Fitting a nanobody to a helical patch on a PadR regulator

A surface that mixes oily and polar side chains poses a double problem: a binder has to cover the oily ones while offering partners to any polar groups it takes out of water. This site on a PadR family transcriptional regulator from Faecalibacterium prausnitzii was such a surface, with two phenylalanines sharing a helix with an arginine and a glutamine.

The target sequence was: MGVSENLKRGVTEIVLLALLSQQDMYGYEMAQAMRERSHEKFTLLETSMYPTLYRLQDNGYISAREELVGKRRKRTYYHLEPAGRAYFQKIFAEYMTVQQGVQEILTSCQEEVTDIEP

The starting binder, a 118-residue nanobody, was: QVKLEESGGGLVQAGGSLRLSCAASGSTSSVLSYGWFRQAPGKEREFVADILAAIDLPYYADSVKGRFTIYRDNYKNTVYLQMNSLKPEDTAVYYCNALDITTLEDYWGQGTQVTVSS

Backbone model:
Amino acid sequence: MGVSENLKRGVTEIVLLALLSQQDMYGYEMAQAMRERSHEKFTLLETSMYPTLYRLQDNGYISAREELVGKRRKRTYYHLEPAGRAYFQKIFAEYMTVQQGVQEILTSCQEEVTDIEP
Amino acid sequence: QVKLEESGGGLVQAGGSLRLSCAASGSTSSVLSYGWFRQAPGKEREFVADILAAIDLPYYADSVKGRFTIYRDNYKNTVYLQMNSLKPEDTAVYYCNALDITTLEDYWGQGTQVTVSS
Repeated sequence: MGVSENLKRGVTEIVLLALLSQQDMYGYEMAQAMRERSHEKFTLLETSMYPTLYRLQDNGYISAREELVGKRRKRTYYHLEPAGRAYFQKIFAEYMTVQQGVQEILTSCQEEVTDIEP
Repeated sequence: QVKLEESGGGLVQAGGSLRLSCAASGSTSSVLSYGWFRQAPGKEREFVADILAAIDLPYYADSVKGRFTIYRDNYKNTVYLQMNSLKPEDTAVYYCNALDITTLEDYWGQGTQVTVSS
């Protein structure tokens, strides 16, 4: 399983929107891309993505269209909308800020250890 | 404050290529993304491409996807737009853009003219 669900929850939107910024995808494609491109470090079941996809769609950040595959099978493709691109940039900036802040705190703890006197 | 200086514009025949350059200076560590916009006479400024500074992830408008490539030099001081298979519709003033990671405010260059003759 790798990374815990709590850590993944915070960044799932970033990953999905980054993938859609490159091309329209359907659920299976996104799950596969996450697994392959993260080298198995970020995996999410397709069924676990849909609550996030529904929320993004409901907010107008992505759109969905159905395409027929063969005679009776349907495949839902998601598309990044302009509002979704703006939202992606905002949450990616927030992620970068938090990531840097966490790193600075962790580094300060190392400095405290090296400053300890006998 | 980020300062942006474009160069590389000019006149080119349809089907030809140009490479635009944008030299960035000043507070470049605060930049979330660099990009290119363009404005043709009588039209609104439109997005062309951008690249996330932290990870060099490009994003393209549909009208240029596959023909234009955005990238940065090894020192991360210059943003390039390689424009191939140019069409008369690509004629515009091209503006370099930087987006601040904290405020999401835009910084703009002076612009460089690209003219594609038939």

All structures and binding effects here were model predictions, and experiments might show something different. Numbering ran sequentially along each chain, without an antibody scheme. A script made each variant by introducing replacements into the working design, the best one up to that point.

The first variant combined D50S and I101Y. In the binder's CDR2 loop, Asp50 had formed a salt bridge with target Arg85 and a hydrogen bond with Gln89, while Ile101 in CDR3 had rested against target Ala93 and Met96. The pair was expected to weaken the complex greatly. No reliable binding pose emerged. Serine's lack of charge and tyrosine's bulk were both plausible causes.

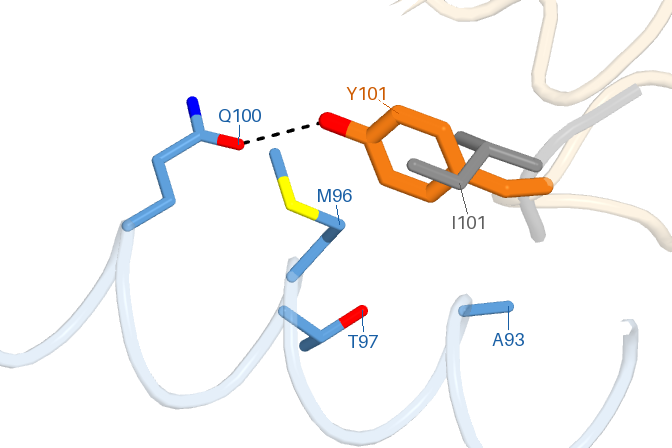
I101Y is shown with the old side chain in gray, the new one in orange, and target Ala93, Met96, Thr97 and Gln100 in blue. Throughout, dashed lines are the polar contacts of just the one model drawn; the text follows the consensus of the predictions, so the two can differ.

Next came L52D, L57H and L99H. Binder Leu52 had covered target Phe88 and Phe92, while Leu57 and Leu99 had grazed target Gln22 and Gln89, respectively. Against the target, these replacements made for a far worse predicted binder. It could not be placed with confidence. Putting a charge against two aromatic rings was probably costly, though the histidines may have contributed.

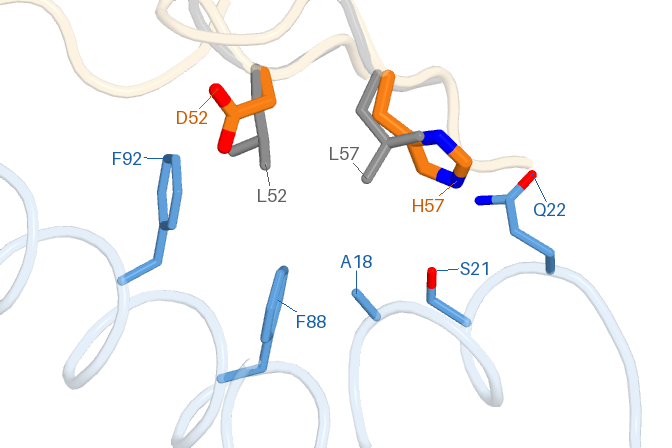
L52D and L57H are overlaid on the earlier pose, near target Ser21, Gln22, Phe88 and Phe92.

Another variant paired L52I with I101T, changing the leucine over target Phe88 and Phe92 and the isoleucine beside target Ala93 and Met96. Applied to the working design, they favored predicted binding and were carried forward. Ile52 kept both phenylalanines and also reached target Arg85 and Gln89, while Thr101 only brushed Ala93. Binder Leu57 settled against target Ala18 and Ser21 and gained a backbone hydrogen bond to Arg85, although binder Pro58 lost its own to Gln22. Isoleucine's branching may have let CDR2 sit more snugly.

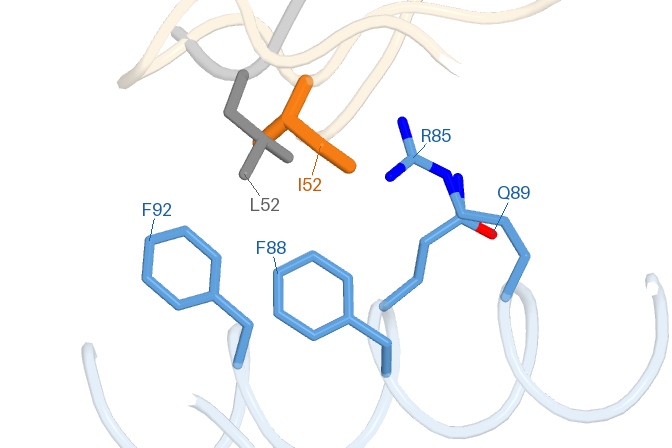
L52I is shown with target Arg85, Phe88, Gln89 and Phe92.

L32D changed a CDR1 leucine that lay against target Gln89 and Ala93. This replacement was expected to weaken the complex severely. No dependable pose was found, plausibly because aspartate would have to shed water beside an alanine that offered nothing in return.

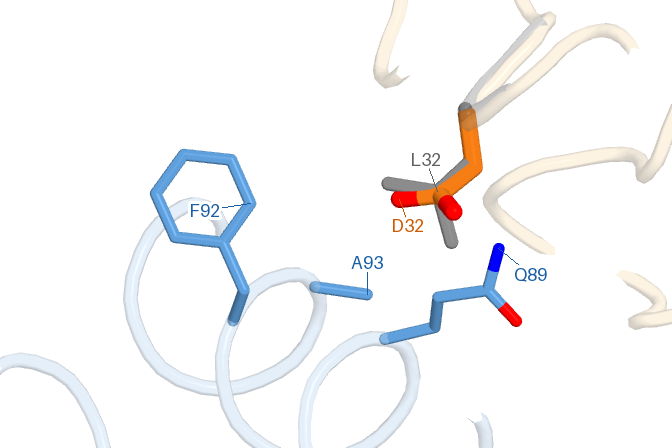
L32D is overlaid on the earlier pose, beside target Gln89, Phe92 and Ala93.

L32W put tryptophan in place of the same leucine next to target Gln89 and Ala93. It made for a much worse binder in the prediction. Its placement was uncertain too, suggesting that a hydrophobic side chain was not enough here and that shape also mattered.

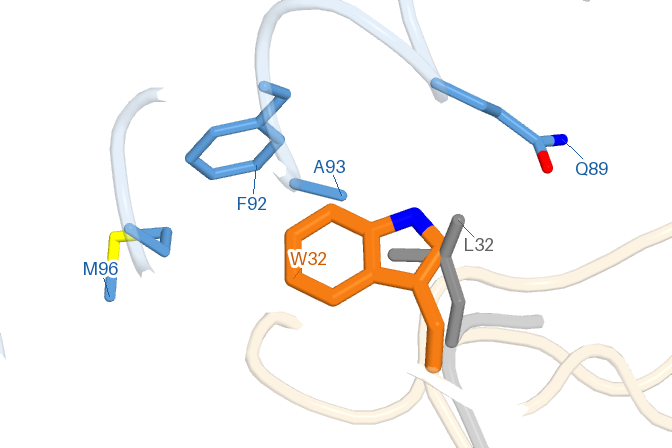
L32W is shown with target Gln89, Phe92, Ala93 and Met96.

I52L restored the original leucine where isoleucine had touched target Arg85, Phe88, Gln89 and Phe92. Applied to the working design, it disfavored modelled binding. Leucine reached only the phenylalanines, and binder Tyr59 lost a hydrogen bond to the backbone of target Leu80. Because Thr101 stayed in place, this variant isolated the preference for isoleucine. The two side chains have the same atoms, so the branch point probably decided the fit.

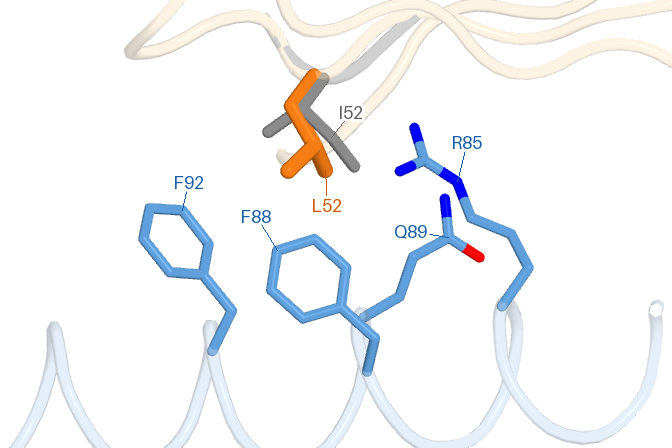
I52L is shown among target Arg85, Phe88, Gln89 and Phe92.

S33N, D50Q and L57F came together. Binder Ser33 and Asp50 had both hydrogen-bonded to target Gln89, Asp50 had paired with Arg85, and Leu57 had nestled against target Ala18, Ser21 and Phe88. The set was expected to leave the complex much weaker. Without a trustworthy pose the cause stayed open, though removing the negative charge opposite Arg85 was again a candidate.

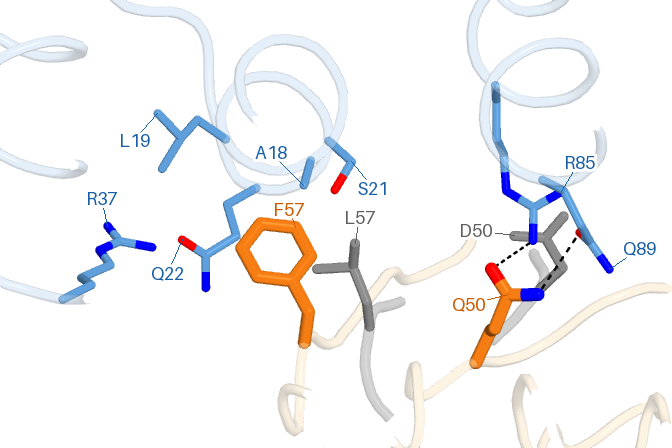
L57F and D50Q are shown with target residues including Ala18, Ser21, Arg85 and Gln89.

The next variant carried L32Y, L57V and Y59F. Leu32 had touched target Gln89 and Ala93, and Leu57 the patch around Ala18. Tyr59 had lain along target Leu80, Pro82 and Arg85, hydrogen-bonding to the Leu80 backbone. These made for a far poorer predicted binder, with no convincing pose. Extra bulk at 32, shorter reach at 57 or the missing hydroxyl at 59 could each have been responsible.

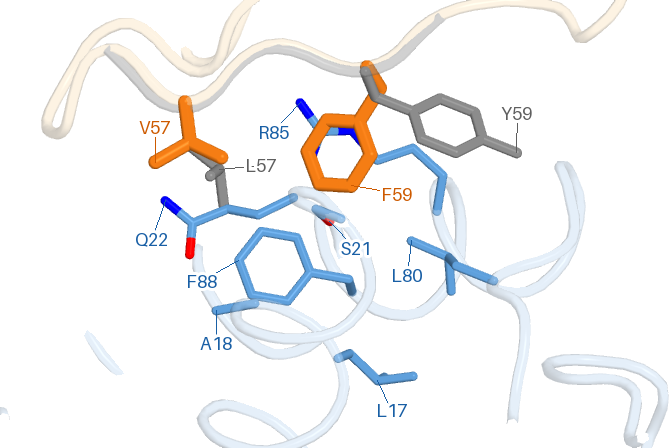
L57V and Y59F are overlaid on the earlier pose, near target Ala18, Ser21, Leu80, Arg85 and Phe88.

L32W was then paired with I55F. Leu32 had contacted target Gln89 and Ala93, and Ile55 in CDR2 had leaned on target Phe92. In the working design, the pair disfavored computed binding. Trp32 hydrogen-bonded to Gln89 and touched Phe92, Ala93 and Met96, while Phe55 stayed on Phe92. However, binder Ile52 lost Arg85 and Phe88, and Leu57 lost Ala18. The large ring's new contacts seemed to come at the expense of CDR2.

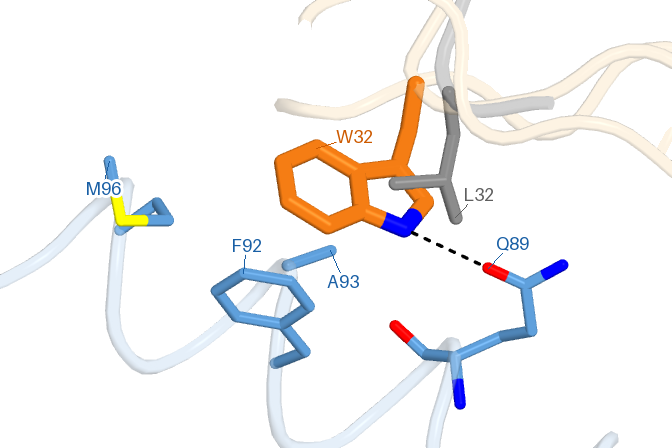
L32W is shown beside target Gln89, Phe92, Ala93 and Met96.

L99K replaced a CDR3 leucine that rested on target Gln89. It was expected to strengthen the complex, and it joined the working design. Lys99 touched the same glutamine, so the contacts did not explain the gain. Lysine may have preserved the packing with its carbon chain while presenting a more water-friendly tip.

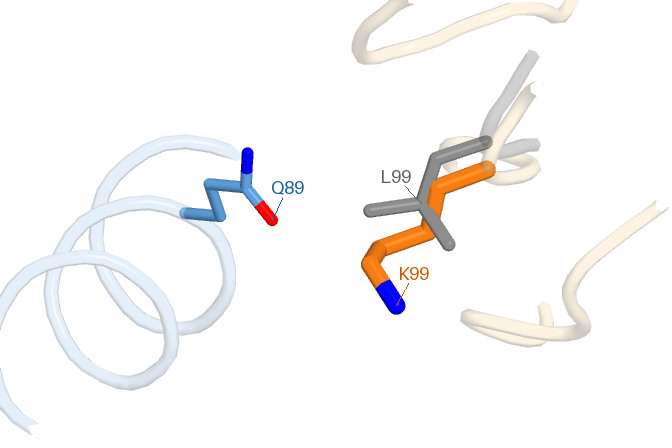
L99K is shown next to target Gln89.

A54Y and L104D followed. Ala54 in CDR2 had skimmed target Phe92 and Met96, and Leu104 in CDR3 had lain against target Lys90. Together they made for a far worse modelled binder. Tyr54 made fuller contact with Phe92 and Met96, but Asp104 found no lasting partner, despite the chance of a salt bridge with Lys90. Binder Lys99 also left Gln89, and framework Asp62 lost a hydrogen bond to target His79. These losses may have outweighed anything the tyrosine added.

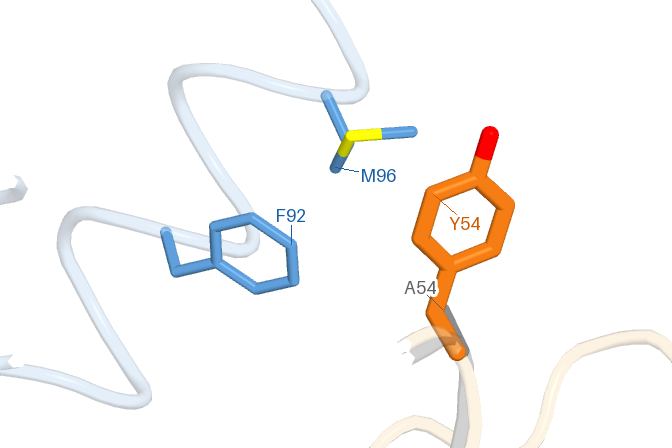
A54Y is shown with target Phe92 and Met96.

Another variant combined L32F, A54L and Y59F. Leu32 had met target Gln89 and Ala93, Ala54 had grazed Phe92 and Met96, and Tyr59 had bonded to the Leu80 backbone. Applied to the working design, the set disfavored predicted binding. Phe32 added target Phe92 and Leu54 rested on Met96, but Phe59, lacking a hydroxyl, made no backbone bond. Binder Asp50 and Ile52 lost packing against Arg85, and Ser33 lost its bond to Gln89. A looser fit around Arg85 was a possible cause, though no single replacement could be blamed.

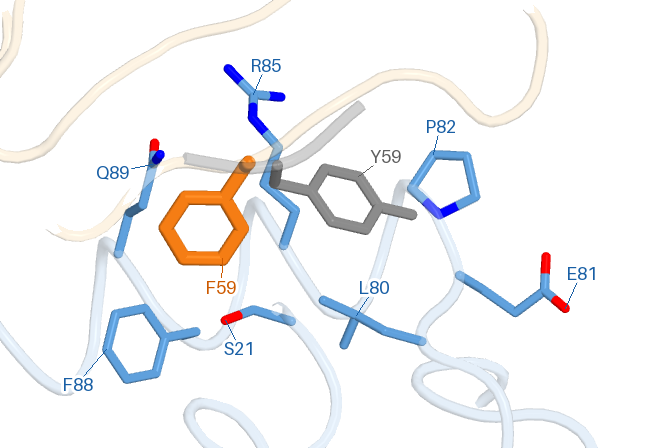
Y59F is shown with target residues including Ser21, Leu80, Pro82, Arg85 and Phe88.

S33A, A53V and I55L were tried together. Ser33 had hydrogen-bonded to target Gln89, Ala53 had made no consistent contact, and Ile55 had touched target Phe92. They were expected to strengthen the complex, and all were kept. Leu55 spanned both Phe88 and Phe92, and binder Ala54 closed onto Phe92. Ala33 only brushed Gln89, and Val53 still had no regular partner. Better coverage of the aromatic rings may have explained the gain, and the serine's hydrogen bond appeared dispensable in this combination.

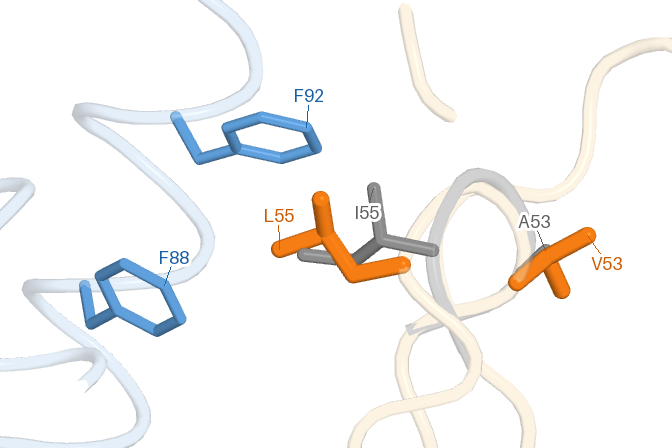
I55L and A53V are shown with target Phe88 and Phe92.

D50N and Y59R changed the aspartate that engaged target Arg85 and Gln89 and the tyrosine that by now bonded to the backbones of target Leu80 and Glu81. Against the target, they made for a much worse predicted binder. No credible pose remained. Removing a negative charge and adding a positive one near Arg85 may have turned attraction into repulsion.

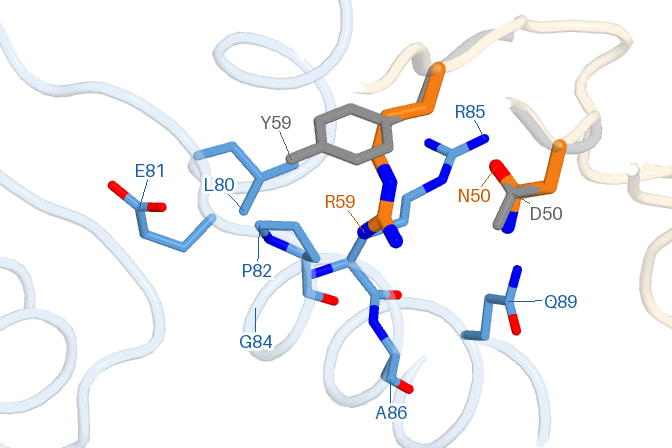
Y59R and D50N are overlaid on the earlier pose, near target Leu80, Glu81, Arg85 and Gln89.

P58T replaced a CDR2 proline in glancing contact with target Ser21 and Arg85. It was roughly binding-neutral in the prediction, and the working design kept proline. Threonine touched the same residues just as lightly, although binder Leu55 lost Phe88. This side chain probably contributed little to the interface.

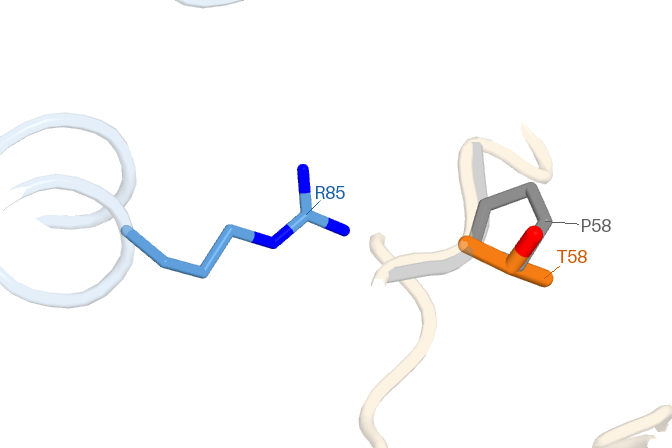
P58T is shown beside target Arg85.

D50E and L55M lengthened the aspartate facing target Arg85 and Gln89 and the leucine covering Phe88 and Phe92. The pair was expected to weaken the complex sharply. The binder could not be positioned reliably. Glutamate kept the charge, so its extra reach may have spoiled the geometry, although methionine's share was unknown.

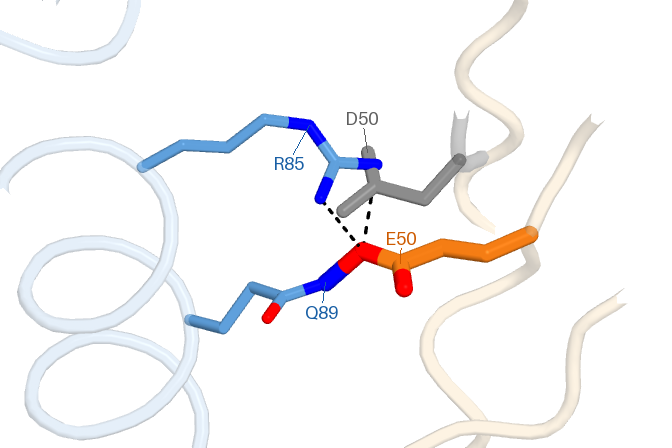
D50E is shown with target Arg85 and Gln89.

The best design overall carried S33A, L52I, A53V, I55L, L99K and I101T. It was predicted to bind far better than the start, with moderate confidence in the modelled interface.

Its sequence was: QVKLEESGGGLVQAGGSLRLSCAASGSTSSVLAYGWFRQAPGKEREFVADIIVALDLPYYADSVKGRFTIYRDNYKNTVYLQMNSLKPEDTAVYYCNAKDTTTLEDYWGQGTQVTVSS

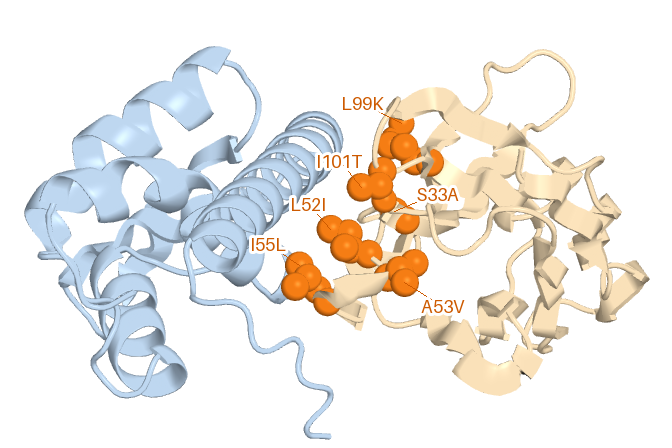
The whole final complex is shown with the target in pale blue, the binder in pale orange and the side chains that differ from the start as orange spheres.

The predictions favored an interface carried mainly by CDR2. Binder Asp50 supplied a short acidic partner for target Arg85 and Gln89, and Tyr59 offered a ring for packing and a hydroxyl for the target backbone. Every variant that changed either fared worse, though always alongside other replacements. Target Phe88 and Phe92 were best covered by medium-sized aliphatic side chains, with isoleucine at binder position 52 and leucines at 32, 55 and 57. Around that core, the favored design had lysine at 99, leucine at 104 against target Lys90, and Asp62 bonded to target His79. The predictions argued against aspartate or aromatic rings at 32 and, less directly, against acids at 52 or 104 and added positive charge near Arg85. On this site, they tended to favor modest changes of shape over larger rings.